Researcher: The target is NAD(P)H-dependent oxidoreductase subunit E from Eubacteriales, or possibly one domain of it: MKRLQVQVCACNKCIMMGAMEIMENIESLKKLKVQLRLQTQIDLIMDKKICGDLSDDAAPVVIINDEVIEQATPEIVMEKIVKLTQRK

The starting binder is an antibody Fv: VH: EVQLQQSGAELVKPGASVKLSCKASGYTFTKRILHWVKQRPGRGLEWIGRIIPLNGAAKYNLKFKSKATLTVDKPSSTAYMQLSSLTSEDSAVYYCARGPSDGVLRLAYWGQGTTLTVSS VL: QAVVTQESALTTSPGETVTLTCRSSTGDDSYFYYLNWVQEKPRHLFTGLIGGTDDKVPGVPARFSGSLIGNKAALTITGAQTEDEAIYFCALLYNGQWVFGGGTKLTVL

Folding the sequences together gives this model.
Amino acid sequence: MKRLQVQVCACNKCIMMGAMEIMENIESLKKLKVQLRLQTQIDLIMDKKICGDLSDDAAPVVIINDEVIEQATPEIVMEKIVKLTQRK
Amino acid sequence: EVQLQQSGAELVKPGASVKLSCKASGYTFTKRILHWVKQRPGRGLEWIGRIIPLNGAAKYNLKFKSKATLTVDKPSSTAYMQLSSLTSEDSAVYYCARGPSDGVLRLAYWGQGTTLTVSS
Amino acid sequence: QAVVTQESALTTSPGETVTLTCRSSTGDDSYFYYLNWVQEKPRHLFTGLIGGTDDKVPGVPARFSGSLIGNKAALTITGAQTEDEAIYFCALLYNGQWVFGGGTKLTVL
């Protein structure tokens, strides 16, 4: 069974720049994927420690597996998750 | 092609510090996490930690928290590991490794390793 | 936390099918999370083979496959070749840390 690890930075800067909206969109996708019986599970993690010494213009940060996404938006993150969870 | 080119072998005295390097090419350095792994003969592999090159955020195996310091230099696409207060237990081969390009978490790309010998 | 256990050594012959196993102390679902197989050849040549239990890295020969057998992850080499003589590590990502097994030395005679 495949799993995706999605880490959303929970520092104040990333929260102010939209990290919670990204989180909410991922939770909605998880519900949709269950309804569609998809085989990939999504492990969603909020973590303050992935921001590091982040300039304001890099926020918010999302990490999908080992891929680092700066200036993340719900649209960018959701597109990558959907692409990675589709069956071949 | 993804390549991780590590620095050459080091021979150092106990109590000293050493800084090992890992130069990345064939991908955008800031878009992937780098891992560091220790190998001693007959002892298998130990994960030391990982660093997020975009911002320098490092996470360590608790065993190595007071031993290793991970940094990056973004302009040169190079990751560094400094090992402090060296002892014979630090004699090992050290690797940097990168996670997957797509779809699967894996240690897919490894550097060639750096042999560190701490003379006693 | 997690302990990853592998056979220390296995011997096979060219053309034979051999199966290496990997067991984690973390339980079934955690066990299958980010389990990887990595090959070490002489002169410290490490190559990732399989991620997510059964997903082959591109370019990995077809004779390698990953699966589950009971409560263990398995790496199967169907039609082993002399070049497959190597040390095979399984690894899992548990609580943000990679945990490696002790490695299985495969000898092909």

Where do they meet?

Modeller: Every structure and outcome here is a computed prediction, untested by experiment. H: and L: mark the binder's heavy and light chains, each numbered sequentially, and unprefixed residues are the target's.

CDR-H1 lies along Asp66, Glu67 and Val68, making backbone hydrogen bonds. CDR-H2 covers a hydrophobic patch including Ile50, Leu54 and Ile63. The light chain meets the strand bearing Lys2, Arg3 and Gln5. Each mutant is built on, and compared with, the best design so far, called the template.

Researcher: Does H:Gly99Lys + H:Val104Ser hurt binding?

Modeller: Yes, it hurts predicted binding. The original CDR-H3 residues only graze Asp66 and Asn65, respectively. The mutant cannot be placed reliably on the target, so the cause is unclear.

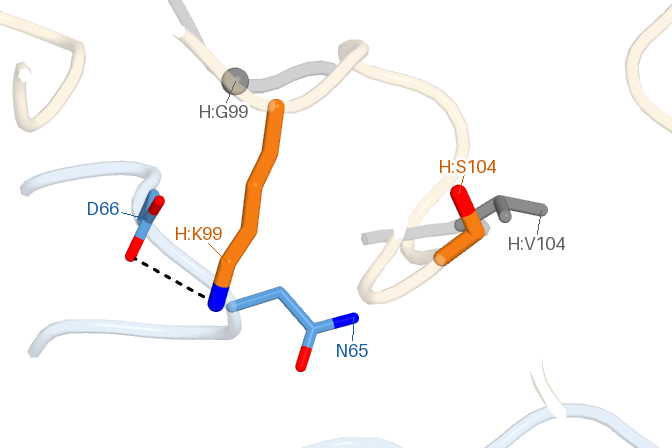
H:Gly99Lys + H:Val104Ser near Asn65 and Asp66, with old side chains gray, new ones orange and target residues blue. These views use one predicted model apiece and draw its polar contacts as dashes; the text counts only contacts that most of the models share.

Researcher: Does the H:Arg32His + L:Tyr34Trp mutant hold on more tightly?

Modeller: Seemingly not; its predicted grip loosens greatly. H:Arg32 forms a salt bridge with Glu67, while L:Tyr34 hydrogen-bonds to Asp43 and the Gln5 backbone. The new contacts are uncertain, but histidine is mostly neutral and tryptophan lacks the hydroxyl, so either swap could cost polar interactions.

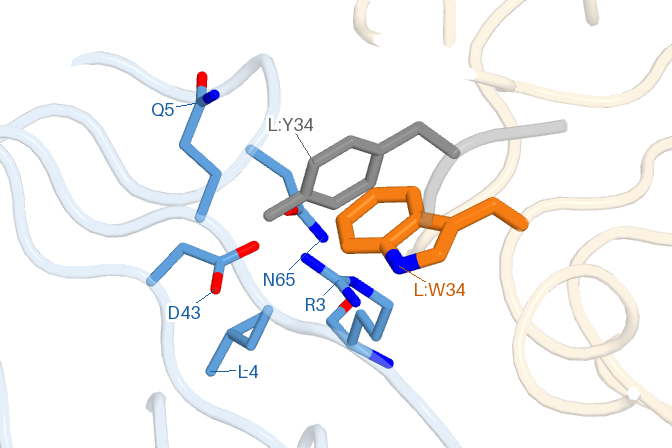
L:Tyr34Trp near Arg3, Gln5 and Asp43.

Researcher: Does H:Ile33Tyr + H:Asn55Tyr + H:Gly99His bind less well than the template?

Modeller: Yes, far less well in the prediction, with no dependable pose. H:Ile33 rests against Ile63 and Asp66, H:Asn55 hydrogen-bonds to the backbone of Ile50 and Cys51, and H:Gly99 borders Asp66. Three added rings may crowd these places.

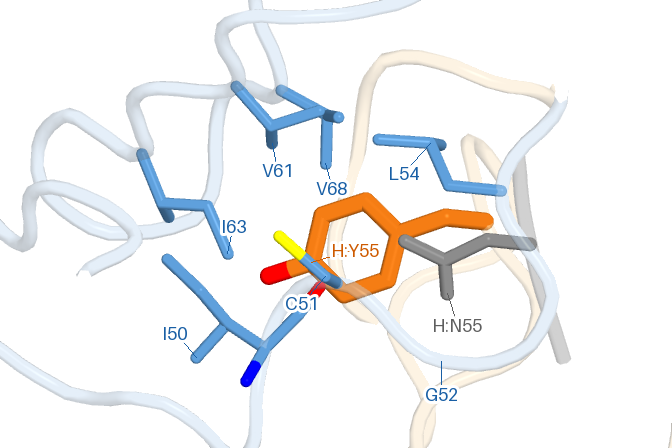
H:Asn55Tyr overlaid on the template's pose, near Ile50, Cys51 and Leu54.

Researcher: Does H:Ile33Leu + H:Asp102Leu tighten or loosen the modelled complex?

Modeller: It loosens it greatly. In the template, H:Ile33 contacts Ile63 and Asp66, while H:Asp102 in CDR-H3 just reaches Leu84. Without a trustworthy pose or separate swaps, altered branching and lost charge cannot be told apart as causes.

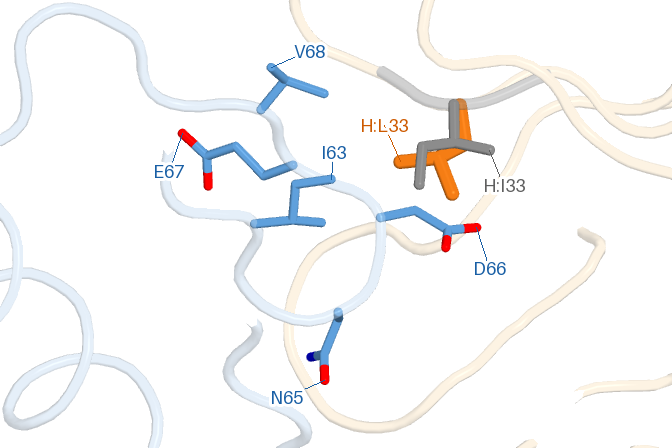
H:Ile33Leu overlaid on the template's pose, near Ile63 and Asp66.

Researcher: Does H:Arg32Asn + H:Leu54Ile + H:Gly103Leu hurt binding?

Modeller: Yes, predicted binding suffers badly, and the pose is unresolved. Asparagine cannot keep the Glu67 salt bridge. Isoleucine reshapes a side chain lying against Leu54, Val68 and Glu70, and leucine adds bulk where glycine skims Asn65 and Leu84. Any of these might contribute.

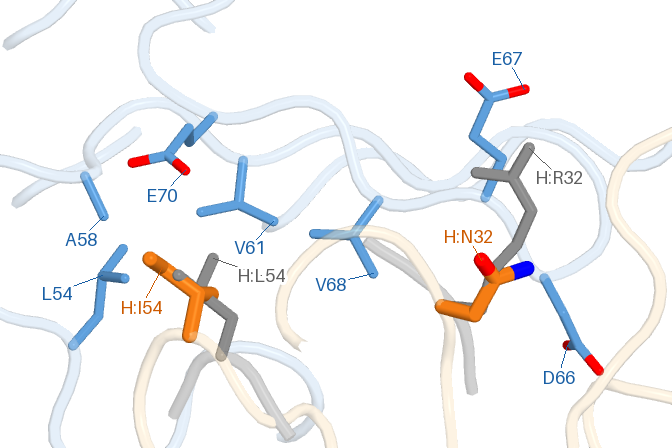
H:Leu54Ile + H:Arg32Asn near Leu54, Glu67, Val68 and Glu70.

Researcher: Does H:Lys31Met + H:Ile33Tyr hold the target more tightly?

Modeller: Seemingly not; its computed grip is much looser, with no clear placement. H:Lys31 bonds to Val68 through its backbone, which methionine could also do. That casts suspicion on fitting tyrosine against Ile63 and Asp66, though neither swap is isolated.

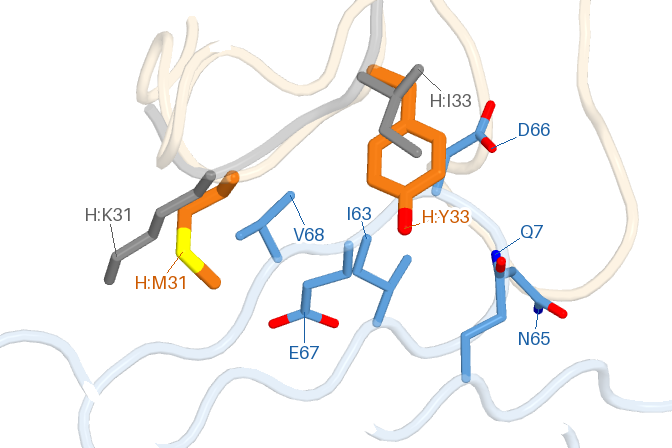
H:Ile33Tyr + H:Lys31Met overlaid on the template's pose, near Ile63, Asp66 and Val68.

Researcher: Does H:Arg106Met bind less well than the template?

Modeller: No, it is predicted to bind better, and it becomes the template. Neither residue at this CDR-H3 position keeps steady contact with the target. However, H:Gly99 gains a backbone hydrogen bond to Asp66 and H:Leu105 settles against Gln5, while H:Asn55 loses its packing with Leu54. The benefit is probably indirect, through how the loop sits.

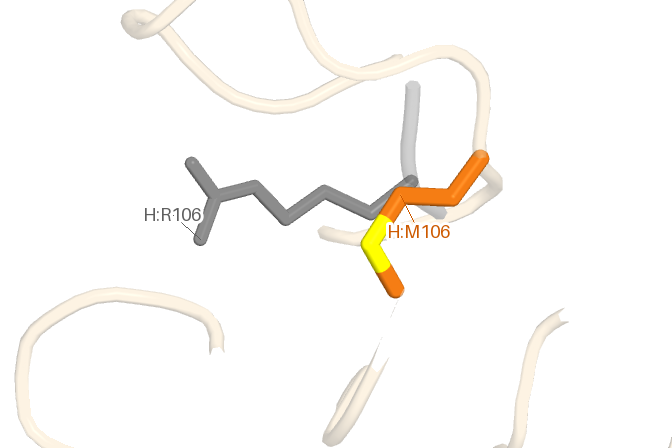
H:Arg106Met, with no target residue close enough to draw.

Researcher: Does H:Asn55Trp tighten or loosen the modelled complex?

Modeller: It loosens it sharply. Asparagine hydrogen-bonds to the backbone at Ile50, Cys51 and Asp53. Tryptophan spreads over Ile50, Cys51, Gly52, Leu54 and Val61 without those bonds, and the packing of H:Ala57 with Ile50 and L:Tyr34 with Gln5 disappears. Extra hydrophobic surface apparently cannot replace a precise polar fit here.

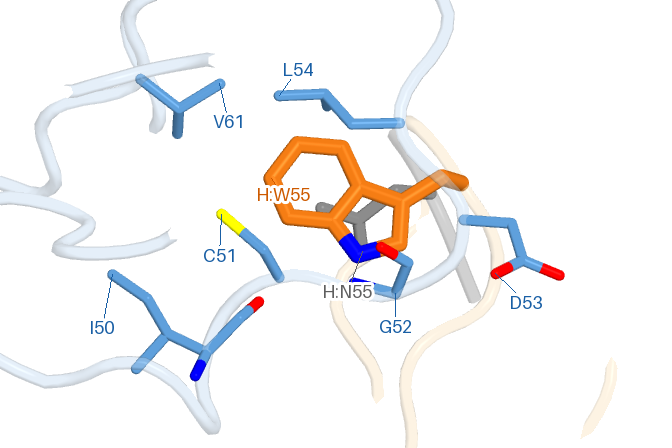
H:Asn55Trp near Ile50, Cys51, Gly52 and Leu54.

Researcher: Does L:Tyr33Phe + L:Tyr34Leu hurt binding?

Modeller: Yes, it severely hurts predicted binding. These CDR-L1 tyrosines together cover Met1, Arg3, Gln5 and Asp43, with L:Tyr34 hydrogen-bonding to Asp43. Losing both hydroxyls and one ring may undo that fit, although no reliable pose shows how.

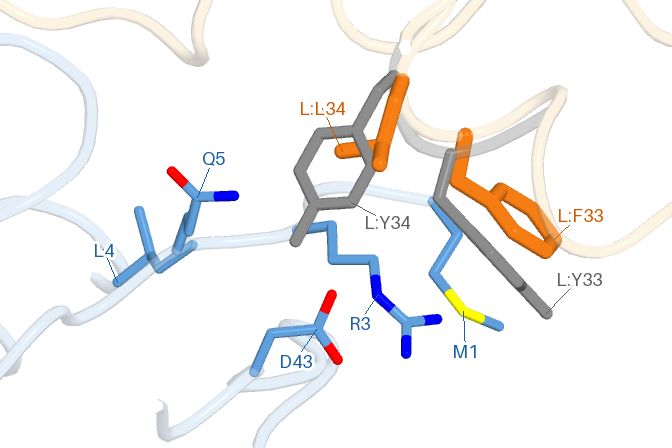
L:Tyr34Leu + L:Tyr33Phe overlaid on the template's pose, near Met1, Arg3, Gln5 and Asp43.

Researcher: Does H:Lys31Ile + H:Ile33His + H:Val104Leu hold on more tightly?

Modeller: Seemingly not; its predicted grip is far weaker and its placement uncertain. H:Lys31 uses its backbone to reach Val68, and H:Val104 merely brushes Asn65. Replacing H:Ile33 with a polar ring beside hydrophobic Ile63 is a plausible problem, but the swaps remain confounded.

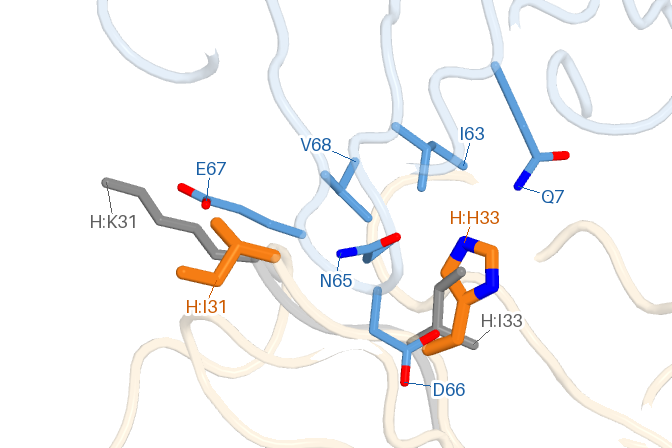
H:Ile33His + H:Lys31Ile overlaid on the template's pose, near Ile63, Asp66 and Val68.

Researcher: Does H:Gly99Asn bind less well than the template?

Modeller: Yes, it is expected to bind far less well. Glycine's backbone hydrogen-bonds to Asp66; asparagine also bonds to Asp66 and presses against it, while the salt bridge from L:Asp55 to Lys2 disappears. The local contacts do not explain so large a loss, though asparagine's shape may disturb the loop.

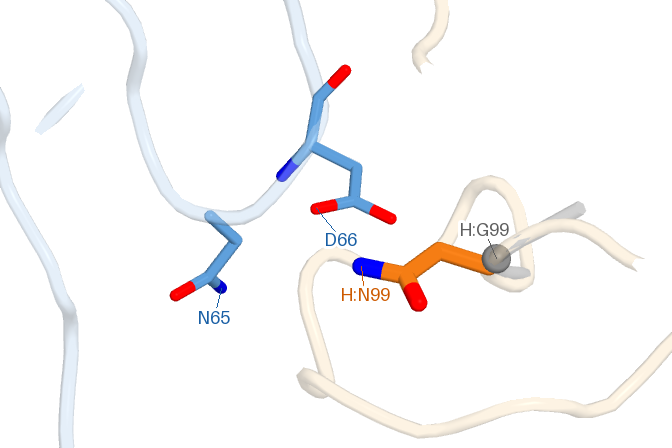
H:Gly99Asn near Asn65 and Asp66.

Researcher: Does H:Ile52Phe + L:Asp55Trp tighten or loosen the computed complex?

Modeller: It loosens it greatly, leaving no convincing pose. H:Ile52 nestles among Ile50, Ile63 and Val68, where a ring may fit poorly. Tryptophan in CDR-L2 also removes the charge that pairs with Lys2.

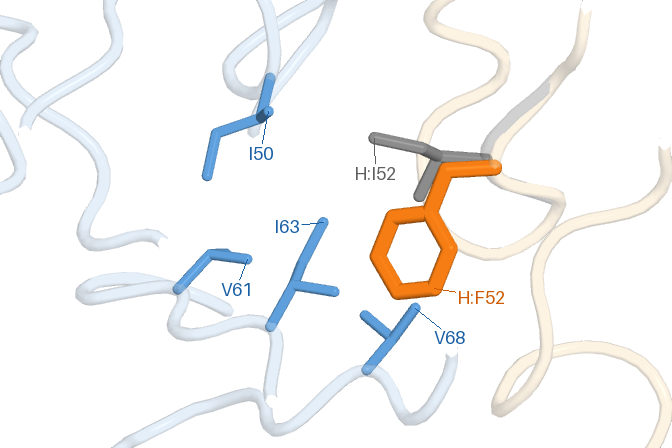
H:Ile52Phe overlaid on the template's pose, near Ile50, Ile63 and Val68.

Researcher: Does H:Thr30Met + H:Val104Asn + H:Leu105His hurt binding?

Modeller: Yes, predicted binding falls steeply. The first two positions make only glancing contacts before and after. H:Leu105 lies against Gln5 and Asn65; histidine keeps Asn65, loses Gln5 and hydrogen-bonds to Asp66, while H:Leu54 gains Val61. Leucine's nonpolar fit may matter more than these gains, though its swap is not isolated.

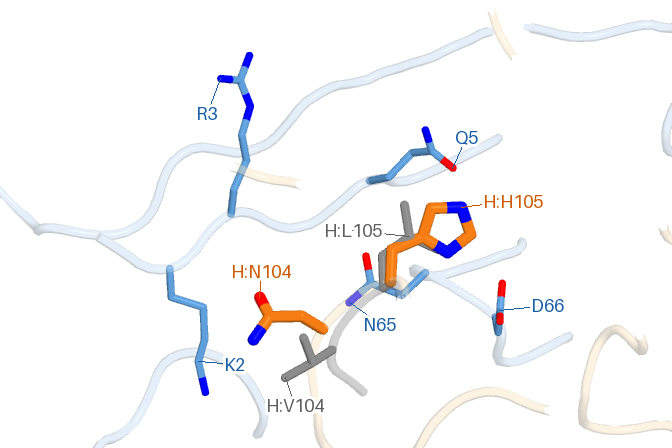
H:Leu105His + H:Val104Asn near Arg3, Gln5, Asn65 and Asp66.

Researcher: Does H:Asn55Asp + H:Leu105Tyr hold the target more tightly?

Modeller: Seemingly not; its modelled grip loosens greatly and the pose shifts. Aspartate keeps the backbone bond with Asp53 but bonds to the Gly52 backbone instead of Ile50 and Cys51, perhaps because it lacks asparagine's side-chain donor. Tyrosine stays against Asn65 but trades Gln5 for Asp66. Either could drive the shift.

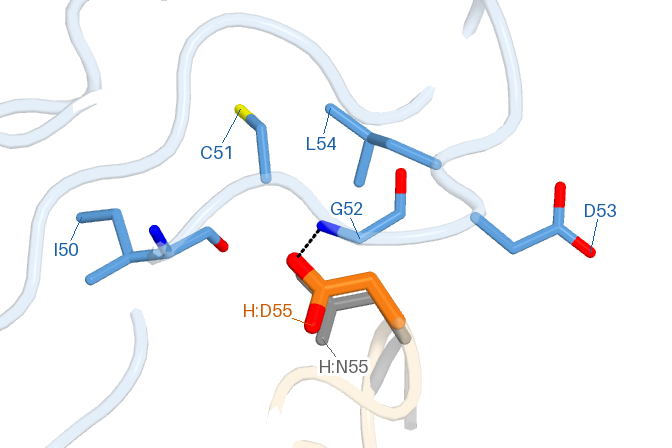
H:Asn55Asp near Ile50, Cys51, Gly52 and Asp53.

Researcher: Does H:Arg32Phe + H:Gly99Thr + L:Leu93Asn bind less well than the template?

Modeller: No, it is predicted to bind better, and all three swaps carry forward. Phenylalanine lies against Glu67 as arginine does, suggesting that positive charge is dispensable there. Threonine replaces glycine's bond to Asp66 with packing, and hydrogen-bonds to the Asn65 backbone. Either residue at L:93, in CDR-L3, only skims Gln5.

No swap earns sole credit. The gain comes despite losing L:Tyr34's packing with Gln5 and the Lys2 salt bridge, so that bridge alone probably does not explain the H:Gly99Asn result.

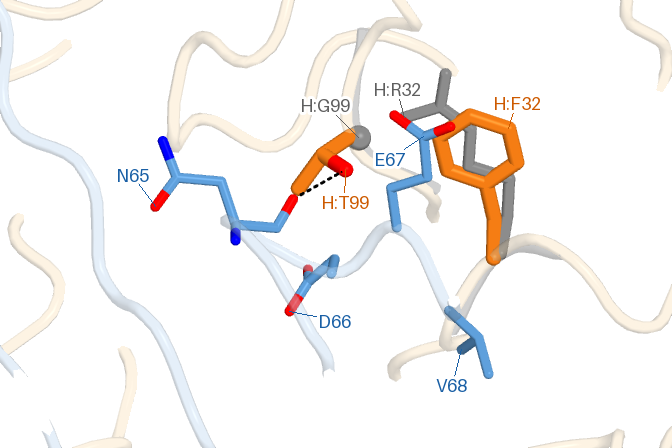
H:Arg32Phe + H:Gly99Thr near Asn65, Asp66 and Glu67.

Researcher: Does H:Ile33Leu + L:Gly96Phe tighten or loosen the modelled complex?

Modeller: It tightens it, and this mutant becomes the template. Leucine preserves isoleucine's contacts with Ile63 and Asp66. Where glycine in CDR-L3 hardly reaches Gln5, phenylalanine covers Gln5, Gln7 and Ile45, and L:Asn93 gains a backbone hydrogen bond to Arg3. The ring plausibly fills unused space, but its effect is not isolated. H:Ile33Leu also appears in an earlier, much weaker mutant, so its partners or background seem to matter.

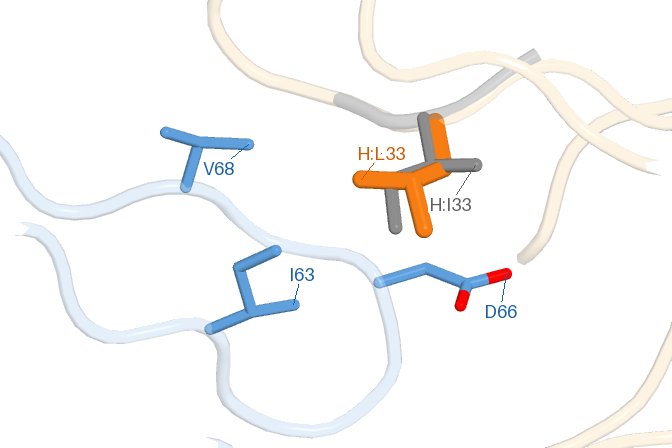
H:Ile33Leu near Ile63, Asp66 and Val68.

Researcher: Does L:Phe32Gly hold on more tightly?

Modeller: Seemingly not; its predicted grip stays similar, and the template is kept. Neither residue at this CDR-L1 position makes lasting target contact, which may be why removing a whole ring matters so little.

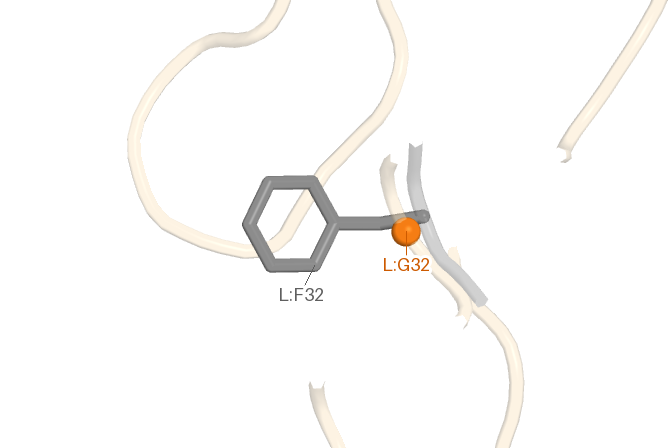
L:Phe32Gly, with no target residue near enough to show.

Researcher: Does H:Ile52Trp + L:Asp55Glu bind less well than the template?

Modeller: Yes, less well in the prediction. Isoleucine touches Ile50 and Ile63; tryptophan reaches Ile50, Cys51, Leu54, Val61 and Val68 but misses Ile63. Glutamate exchanges the Lys2 salt bridge, present again in this template, for packing with Met1 and a bond to its backbone. H:Thr99 and L:Gly52 gain bonds to Asp66 and Met1, respectively, while H:Ala57 loses Ile50 and H:Gly103 loses its bond to Asn65. The larger side chains may displace better-fitting contacts.

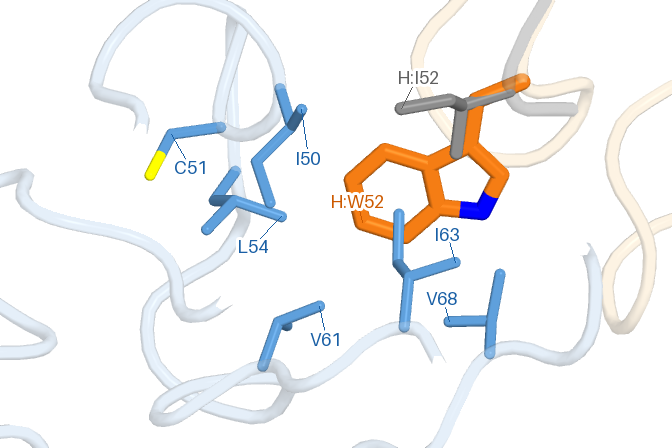
H:Ile52Trp near Ile50, Val61, Ile63 and Val68.

Researcher: Which design is best overall?

Modeller: The one carrying H:Arg32Phe + H:Ile33Leu + H:Gly99Thr + H:Arg106Met + L:Leu93Asn + L:Gly96Phe. It is predicted to bind far better than the start, with a confidently modelled interface. Its sequence is: VH: EVQLQQSGAELVKPGASVKLSCKASGYTFTKFLLHWVKQRPGRGLEWIGRIIPLNGAAKYNLKFKSKATLTVDKPSSTAYMQLSSLTSEDSAVYYCARTPSDGVLMLAYWGQGTTLTVSS VL: QAVVTQESALTTSPGETVTLTCRSSTGDDSYFYYLNWVQEKPRHLFTGLIGGTDDKVPGVPARFSGSLIGNKAALTITGAQTEDEAIYFCALNYNFQWVFGGGTKLTVL

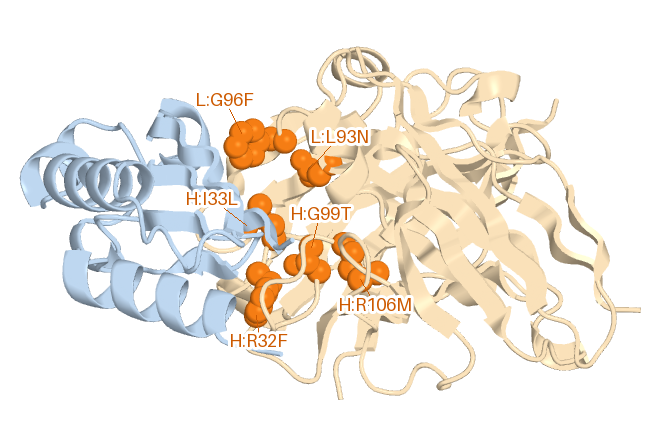
The whole final complex, with the target pale blue, the binder pale orange and side chains that differ from the start as orange spheres.

Researcher: What does this target want from a binder?

Modeller: The predictions favor a close fit along Asn65 to Val68. H:Lys31, H:Leu33 and H:Gly103 supply backbone hydrogen bonds, H:His35 bonds to Asp66, and H:Phe32 covers Glu67. An aliphatic side chain seems to suit H:33, and glycine or compact threonine suits H:99. Nearby, they favor leucine at H:105 and methionine over arginine at H:106.

Around Ile50 and Ile63, they favor isoleucine at H:52, with asparagine at H:55 bonding to the target's backbone. On the light chain, the favored design sets tyrosines L:31, L:33 and L:34 around Met1 and Arg3, L:Asp55 opposite Lys2, polar L:Asn93 by Arg3 and Gln5, and aromatic L:Phe96 over Gln5, Gln7 and Ile45.

The clearest swaps to avoid are H:Asn55Trp and H:Gly99Asn. Rings at H:33, H:52 or H:105 and replacements for L:Tyr34 also look unfavorable, although that evidence comes only from combined swaps.